Nanobody design notes: 50S ribosomal protein L22 from Thermoproteaceae

The target is 50S ribosomal protein L22 from Thermoproteaceae, possibly a single domain of it, and the binder is a nanobody. Residues are numbered sequentially along each chain as shown.

Target sequence: MPSPLVLHRLLAVRSLALRRGVWFRVRPAARALIDAVIIHLRRGGRVKSPALIDALKRAVEEALSLAAPLRVKAKALGYAIAAKLGITVDEERAIALGIQWINTPKRYRGEMLLTWTVAP

Starting nanobody, the first baseline: EVQLVESGGGVVQPGGSLRLSCAASGSISGLLLMAWYRQAPGKQRELVALIFAGGLTDSADSVKGRFTISRVNAKDTVYLQMNSLRPEDTALYYCYMLIYRGGDYPDYWGQGTLVTVSS

A model of the two together, with the target as the first chain:
Amino acid sequence: MPSPLVLHRLLAVRSLALRRGVWFRVRPAARALIDAVIIHLRRGGRVKSPALIDALKRAVEEALSLAAPLRVKAKALGYAIAAKLGITVDEERAIALGIQWINTPKRYRGEMLLTWTVAP
Amino acid sequence: EVQLVESGGGVVQPGGSLRLSCAASGSISGLLLMAWYRQAPGKQRELVALIFAGGLTDSADSVKGRFTISRVNAKDTVYLQMNSLRPEDTALYYCYMLIYRGGDYPDYWGQGTLVTVSS
Repeated sequence: MPSPLVLHRLLAVRSLALRRGVWFRVRPAARALIDAVIIHLRRGGRVKSPALIDALKRAVEEALSLAAPLRVKAKALGYAIAAKLGITVDEERAIALGIQWINTPKRYRGEMLLTWTVAP
Repeated sequence: EVQLVESGGGVVQPGGSLRLSCAASGSISGLLLMAWYRQAPGKQRELVALIFAGGLTDSADSVKGRFTISRVNAKDTVYLQMNSLRPEDTALYYCYMLIYRGGDYPDYWGQGTLVTVSS
């Protein structure tokens, strides 16, 4: 990716995590890496090393997984579950399904999903 | 496993200089960066300076122009040259290393070396 687009993306991820109050819950190594690369790119540097790129992608994924609001995470998850079940859902139903799945202990998830496939 | 050993801390008068050293030992492959952090009594640990494996450096605004991080020619040893020291620089200084290994990026901390700036 071009360096300006990478920088903008990293700043957006960091800002989102800060706004959601979860930045300091992100693993210290991931925070250190994201902040270091932001500094590097602001000085006109480039991200060329495959190891650095792979580490950065993982750190961003970790930060996004904590920073995404519950509704955004639930929506993405709900659409994925709906697709595997072969059902069509709108945005609000996707969010509801995702929230219910997140809150359902693993041993009860099969039973919970049946309520979505056999709705009256 | 990586071990970091700091040295060079001590007591110095305001305006003085110190040079901190950090030697890394163990099997080191996949270095991403090394850094110095510090923690003053009652405060959060904060980044002081960093150096990427490729040689680029940066430092916190509070020490910019006064502190310089450097690394000796492909060795896993870093230095922090601290000039124009102030009482607010008094802290325990930690060496930090971040590597990429096996699809993860583990970090390592040194034990810290104490810097005291007082008259």

All structures and binding outcomes here are computed estimates based on predicted interfaces; nothing has been measured.

The first design makes two neighboring changes in CDR3, D104Y and Y105I. In the baseline, the binder's Asp104 forms a salt bridge with the target's Arg27, though it also sits near the acidic Glu62. Tyr105 hydrogen-bonds to Arg27 and Glu62 and lies against Arg27, Ala29, Ala30, Ala55, Arg58 and Ala59. The pair is expected to reduce affinity sharply, and the baseline stays. The model no longer finds a placement it trusts, so there are no new contacts to read. Losing the charge pair and the tyrosine's polar contacts together is a likely cause, but the two changes cannot be separated.

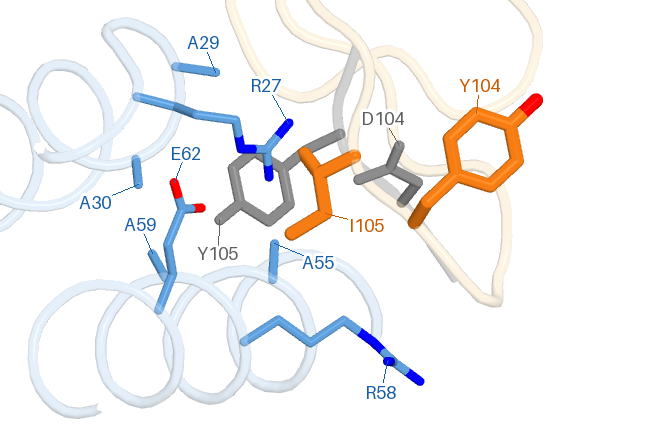
Close-up of D104Y and Y105I with target residues Arg27, Ala29, Ala30, Ala55, Arg58, Ala59 and Glu62; old side chains are gray, new ones orange and target residues blue. The close-ups each come from a single predicted structure, whose polar contacts are dashed; the discussion ignores those that don't recur across predictions.

The next design changes another CDR3 tyrosine, Y100R. Tyr100 rests against the target's Ala51, Asp54 and Ala55. The design comes out far behind the baseline, which is kept, and the binder's position becomes uncertain. Arginine could in principle pair with Asp54, so the loss probably reflects the missing aromatic ring, which suits the alanines better than a charged chain does.

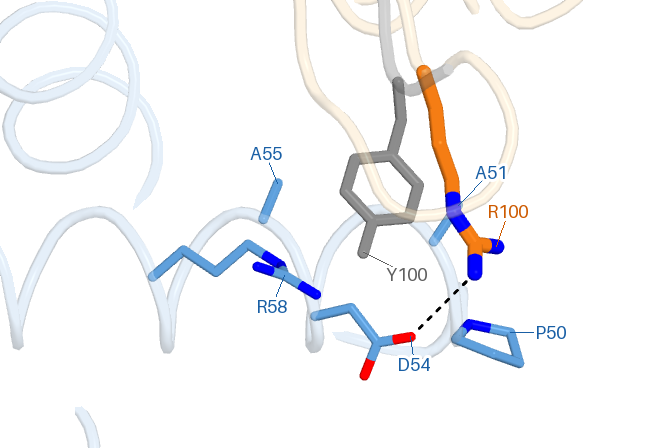
Close-up of Y100R with target residues Pro50, Ala51, Asp54, Ala55 and Arg58.

L33T is a change in CDR1. The binder's Leu33 has only marginal contact with the target's Ala36. Even so, the prediction drops a long way, with no dependable pose, and the baseline is unchanged. So slight a contact does not explain so large a loss. Threonine is smaller and more polar than leucine, but whether that matters through the loop's own packing is not something the contacts can show.

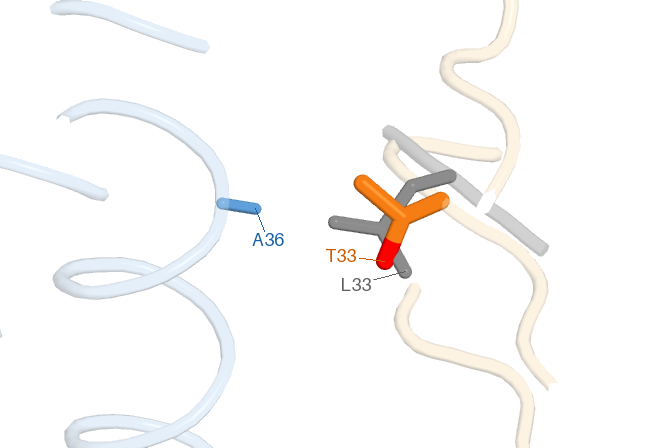
Close-up of L33T with target residue Ala36.

D107I replaces an acidic residue near the end of CDR3. Asp107 lies against the target's Ala29 and has no charge partner there. Affinity is expected to fall steeply, and the baseline carries on as before. The model gives no reliable arrangement for Ile107. An oily side chain beside an alanine does not look unfavorable in itself, so the contacts leave this result unexplained.

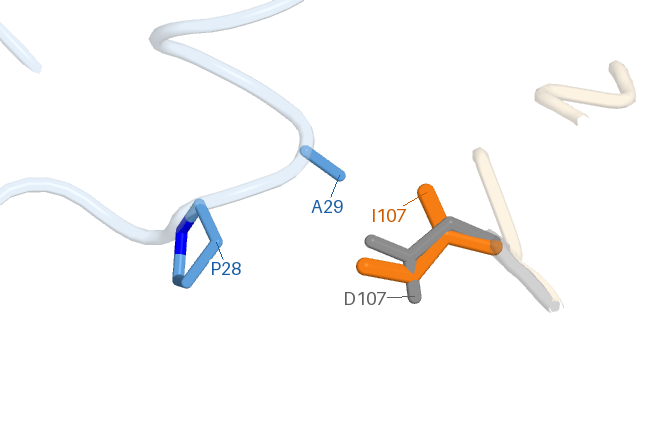
Close-up of D107I, laid onto the earlier design's pose, with target residues Pro28 and Ala29.

The design after that carries L98N, also in CDR3. Leu98 fits against the target's Ala29 and Leu33, an entirely nonpolar patch. Asparagine comes out far behind in the prediction, the interface is no longer confidently placed, and the baseline holds. The probable reason is polarity: an amide gains little from these two side chains and pays a cost for being buried among them.

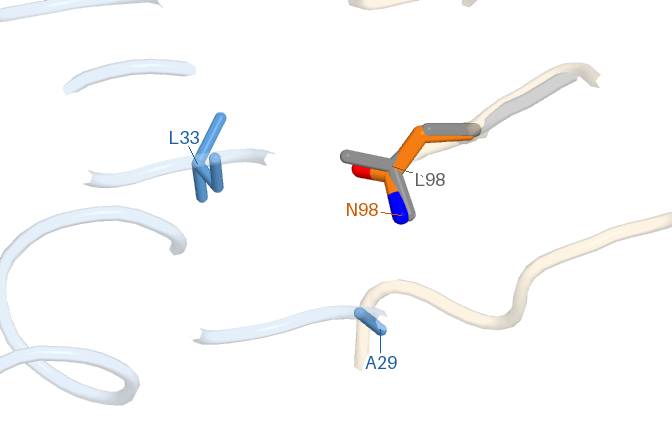
Close-up of L98N with target residues Ala29 and Leu33.

The next design combines L56S in CDR2 with G103D in CDR3. Leu56 lies against the target's His40, while Gly103 makes a hydrogen bond to Arg58 through its backbone. Together the changes are expected to enhance affinity by a wide margin, and this design becomes the baseline. Ser56 has little contact left with His40, and Asp103 keeps the backbone bond to Arg58. Elsewhere, the binder's Asp58 gains a hydrogen bond to His40, Gly102 gains a backbone bond to Arg58, and Tyr105 reaches Leu33. An acidic side chain near Arg58 is plausible chemistry, but the gain belongs to the pair.

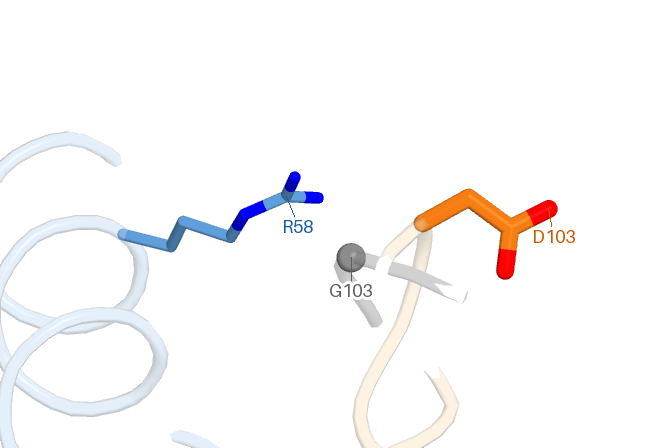
Close-up of G103D with target residue Arg58.

F52M swaps one nonpolar CDR2 side chain for another. In the new baseline, Phe52 touches the target's Ala36, His40 and Leu52. The change is expected to reduce affinity strongly, so the baseline remains. Met52 still meets His40 and Leu52 but gives up Ala36, and the neighboring Asp58 loses its hydrogen bond to His40 while leaning more on Arg43. Methionine is nonpolar too, so the difference is probably the flat aromatic ring, which methionine's thin chain does not replace.

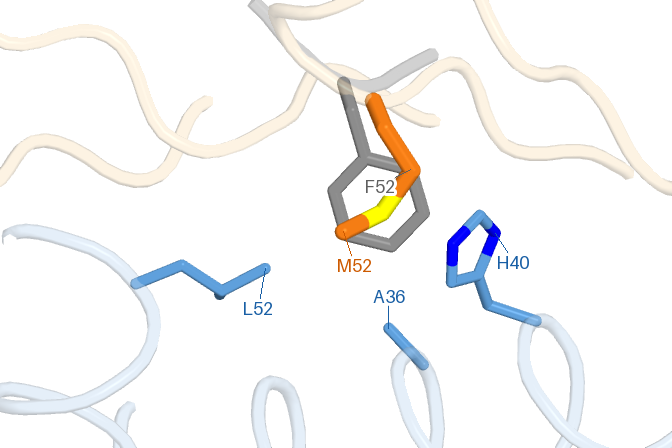
Close-up of F52M with target residues Ala36, His40 and Leu52.

Another design makes two changes in separate loops, D58L in CDR2 and L98A in CDR3. Asp58 sits against the target's Ile39 and hydrogen-bonds to His40; Leu98 covers Ala29 and Leu33. The design falls far behind, without a trustworthy pose, and the baseline stands. Leucine cannot make the hydrogen bond, and alanine fills much less space than leucine. Either loss could contribute, and this design does not show which matters more.

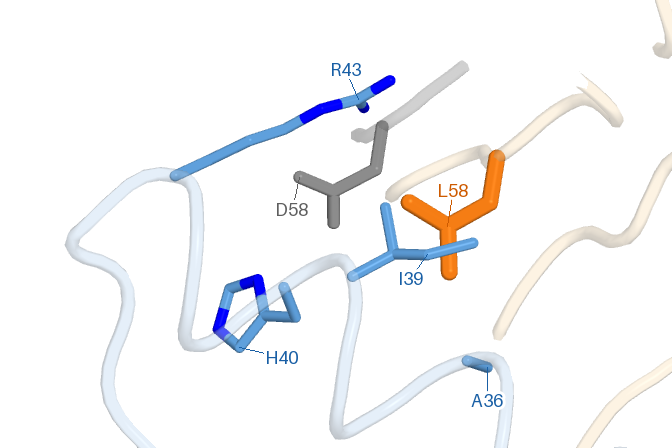
Close-up of D58L with target residues Ala36, Ile39, His40 and Arg43.

L98I exchanges the same CDR3 leucine, still against Ala29 and Leu33, for its isomer. This design comes out ahead in the prediction, by a clear but not large step, and becomes the baseline. Ile98 keeps both contacts, and the binder's Leu32 now also reaches the target's Leu33. Isoleucine has the same size and greasiness in a different shape, so a slightly better fit is the likeliest reading, though the contacts hardly differ.

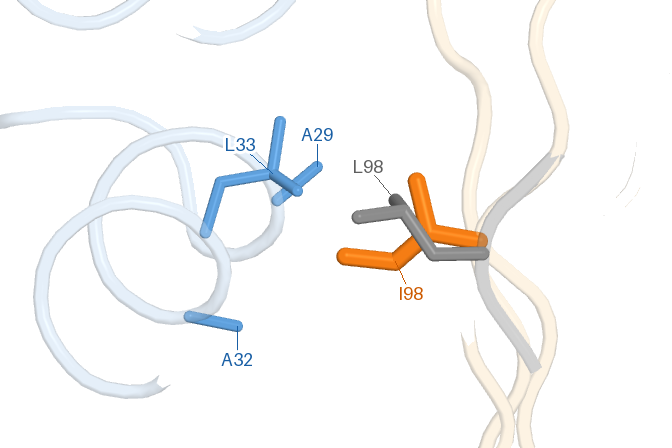
Close-up of L98I with target residues Ala29, Ala32 and Leu33.

Y105F removes a single hydroxyl group from CDR3. Tyr105 hydrogen-bonds to the target's Arg27 and Glu62 while its ring lies among Arg27, Ala29, Ala30, Leu33, Ala55, Arg58 and Ala59. The predicted affinity drops heavily, and the baseline is not replaced. Phe105 keeps every one of the packing contacts but neither hydrogen bond, and Leu32 loses its touch on Leu33. Since the ring stays in place, the missing hydroxyl is the likely cause.

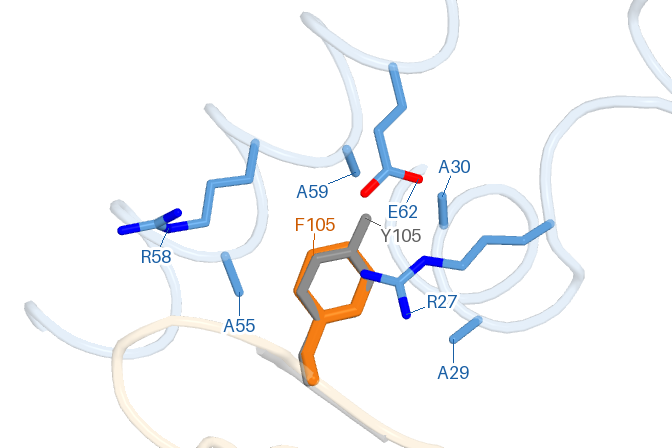
Close-up of Y105F with target residues Arg27, Ala29, Ala30, Ala55, Arg58, Ala59 and Glu62.

D58Y returns to CDR2. In the baseline, Asp58 touches the target's Ile39, hydrogen-bonds to His40 and forms a salt bridge with Arg43. Tyrosine is expected to enhance affinity, a plain improvement, and the design becomes the baseline. Tyr58 lies against Ile39, His40 and Arg43 and keeps a hydrogen bond to His40. Phe52 gains Val37, while Leu32 loses Leu33 and the backbone of the binder's Ser59 loses its bond to Arg43. The broad ring, still able to hydrogen-bond, seems to more than repay the lost charge pair.

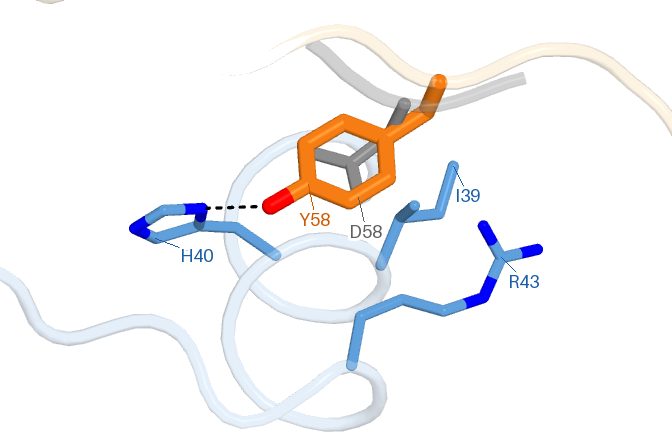
Close-up of D58Y with target residues Ile39, His40 and Arg43.

D103G puts glycine back at a CDR3 position changed earlier. Asp103 now has only slight contact with the target's Arg58. The prediction is level with the baseline, which is retained. Gly103 hydrogen-bonds to Arg58 through its backbone, but Gly102 gives up its own such bond and Tyr105 loses Leu33. One backbone bond seems to stand in for the other, and the acidic side chain adds little in this context.

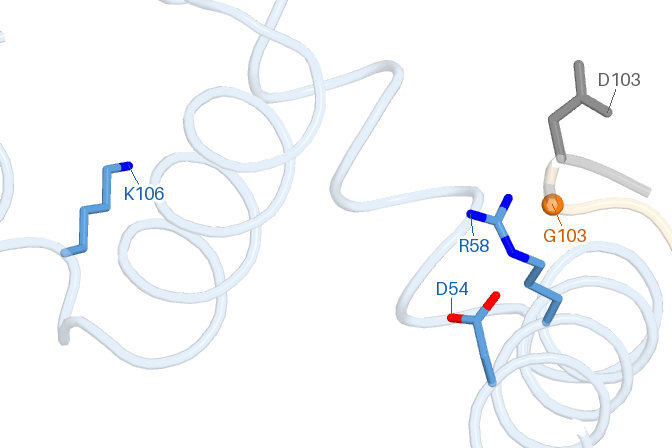
Close-up of D103G with target residues Asp54, Arg58 and Lys106.

The following design pairs F52A in CDR2 with D103Q in CDR3. Phe52 covers the target's Ala36, Val37, His40 and Leu52; Asp103 only grazes Arg58. The pair comes out behind, clearly though not drastically, and the baseline stays. Ala52 has no lasting contact with the target, while Gln103 makes a backbone hydrogen bond to Arg58. Leu33 gains Ala36, but Tyr58 loses His40 altogether and Tyr105 loses its bond to Arg27. The emptied space at position 52 is the likelier cause, since glycine at 103 costs nothing, but glutamine was not tried alone.

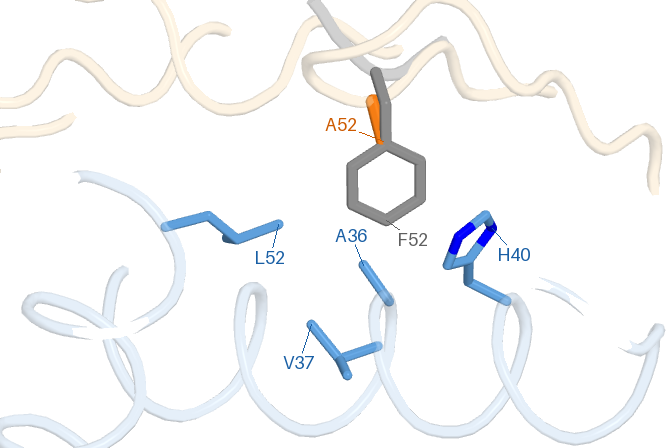
Close-up of F52A with target residues Ala36, Val37, His40 and Leu52.

L50F enlarges a nonpolar CDR2 side chain that rests against the target's Ala36. It is expected to leave affinity about where it was, and the baseline is kept. Phe50 holds Ala36 and adds Ile39, and Leu32 regains Leu33, but Tyr58 loses both its packing and its hydrogen bond with His40. The new nonpolar contact and the lost tyrosine contacts may simply cancel.

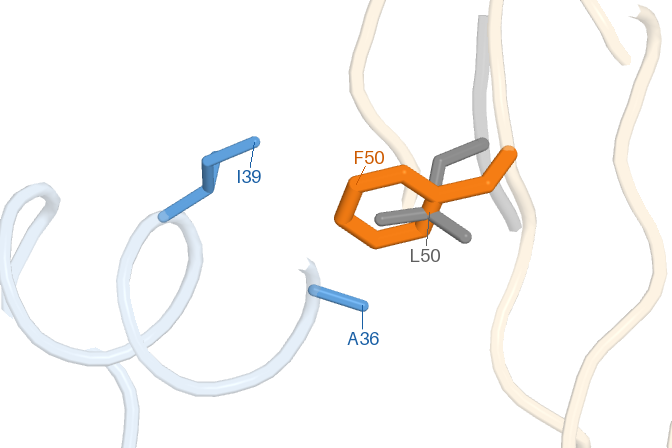
Close-up of L50F with target residues Ala36 and Ile39.

The next design joins L32I in CDR1 with Y105R in CDR3. Leu32 sits on the target's Ala51 and Leu52, and Tyr105 has its hydrogen bonds to Arg27 and Glu62 and its wide packing surface. The prediction is much worse, no pose can be relied on, and the baseline does not move. Arginine would bring positive charge close to Arg27 and Arg58, a probable source of repulsion, but the effect of L32I cannot be told apart.

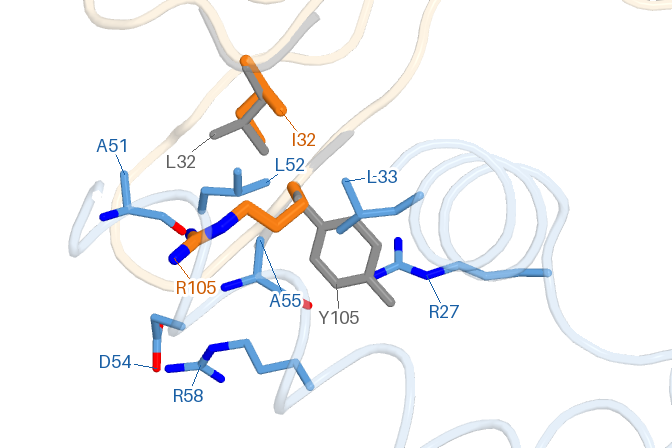
Close-up of L32I and Y105R, laid onto the earlier design's pose, with target residues Arg27, Leu33, Ala51, Leu52, Asp54, Ala55 and Arg58.

D103K reverses the charge at position 103, where Asp103 is in only light contact with the target's Arg58. The design is predicted to match the baseline closely, so nothing is carried forward. Lys103 touches Arg58 just as lightly, and Tyr105 loses its hydrogen bond to Arg27 but not the one to Glu62. A side chain this loosely engaged probably points mostly into water, where its charge matters little.

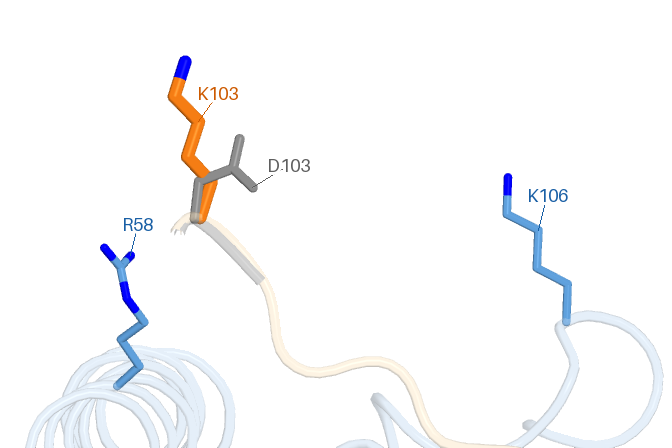
Close-up of D103K with target residues Arg58 and Lys106.

L32P alters CDR1 alone, at the leucine resting on the target's Ala51 and Leu52. Affinity is expected to fall severely, and the baseline stays in place. The model cannot settle the binder with Pro32. Proline is smaller than leucine and restricts the backbone, so lost contact, a disturbed loop or both could be responsible.

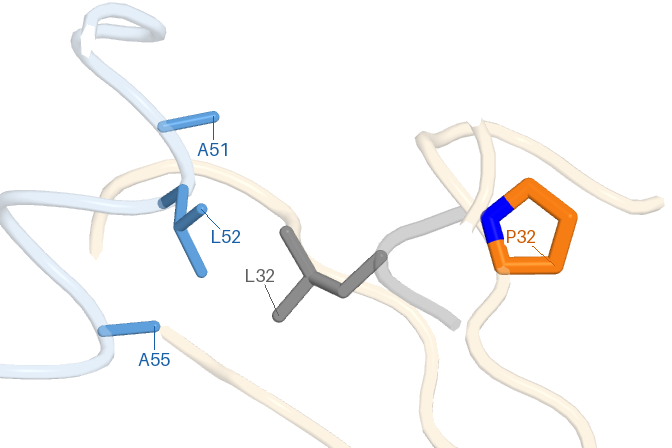
Close-up of L32P with target residues Ala51, Leu52 and Ala55.

The best design overall is therefore the baseline set by D58Y. It carries L56S, D58Y, L98I and G103D, and its predicted affinity is far better than that of the starting nanobody.

Final nanobody: EVQLVESGGGVVQPGGSLRLSCAASGSISGLLLMAWYRQAPGKQRELVALIFAGGSTYSADSVKGRFTISRVNAKDTVYLQMNSLRPEDTALYYCYMIIYRGDDYPDYWGQGTLVTVSS

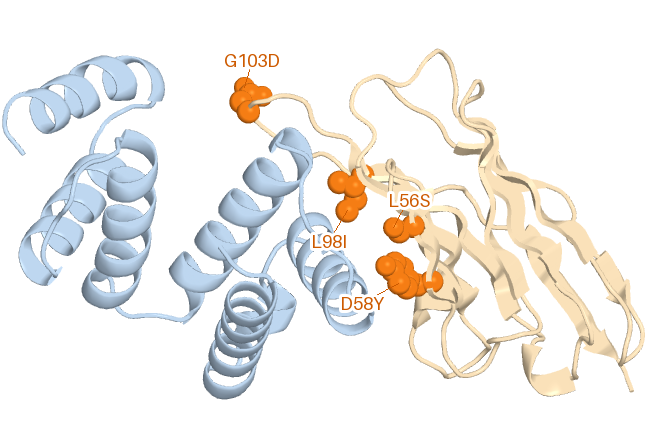
The whole final complex, with the target pale blue, the binder pale orange and the side chains that differ from the start shown as orange spheres.

The predictions favor a binder that lays nonpolar and aromatic side chains over this helical surface and adds a few well-placed polar contacts. Tyr105 is the clearest case: it needs both its ring, among the target's alanines and arginines, and its hydroxyl, because phenylalanine keeps the packing and still falls far behind. Position 100 also favors tyrosine over arginine, beside Ala51 and Ala55.

Against Ala29 and Leu33, position 98 wants a branched nonpolar side chain, with isoleucine ahead of leucine and polar asparagine to be avoided. Position 52 favors phenylalanine; methionine is much worse, and alanine did poorly in a pair. Position 50 accepts leucine or phenylalanine over Ala36. Position 58 favors tyrosine, which combines packing on Ile39 and Arg43 with a hydrogen bond to His40.

In CDR1, leucine is the safe choice at 32, where proline is strongly disfavored, and at 33, where threonine is too, though the contacts do not say why. Asp107 is also best left alone, for equally unclear reasons. Asp104 pairs with Arg27 and is worth keeping, although it was only changed together with Tyr105.

Position 103 is permissive: aspartate, glycine and lysine come out about equal in the later baseline. That hints that L56S contributed much of the gain it shared with G103D, but serine at 56 was never tested alone. The main things to avoid are polar groups in the Ala29 and Leu33 patch, shrinking the aromatic side chain at 52, and adding positive charge near Arg27 and Arg58 at position 105.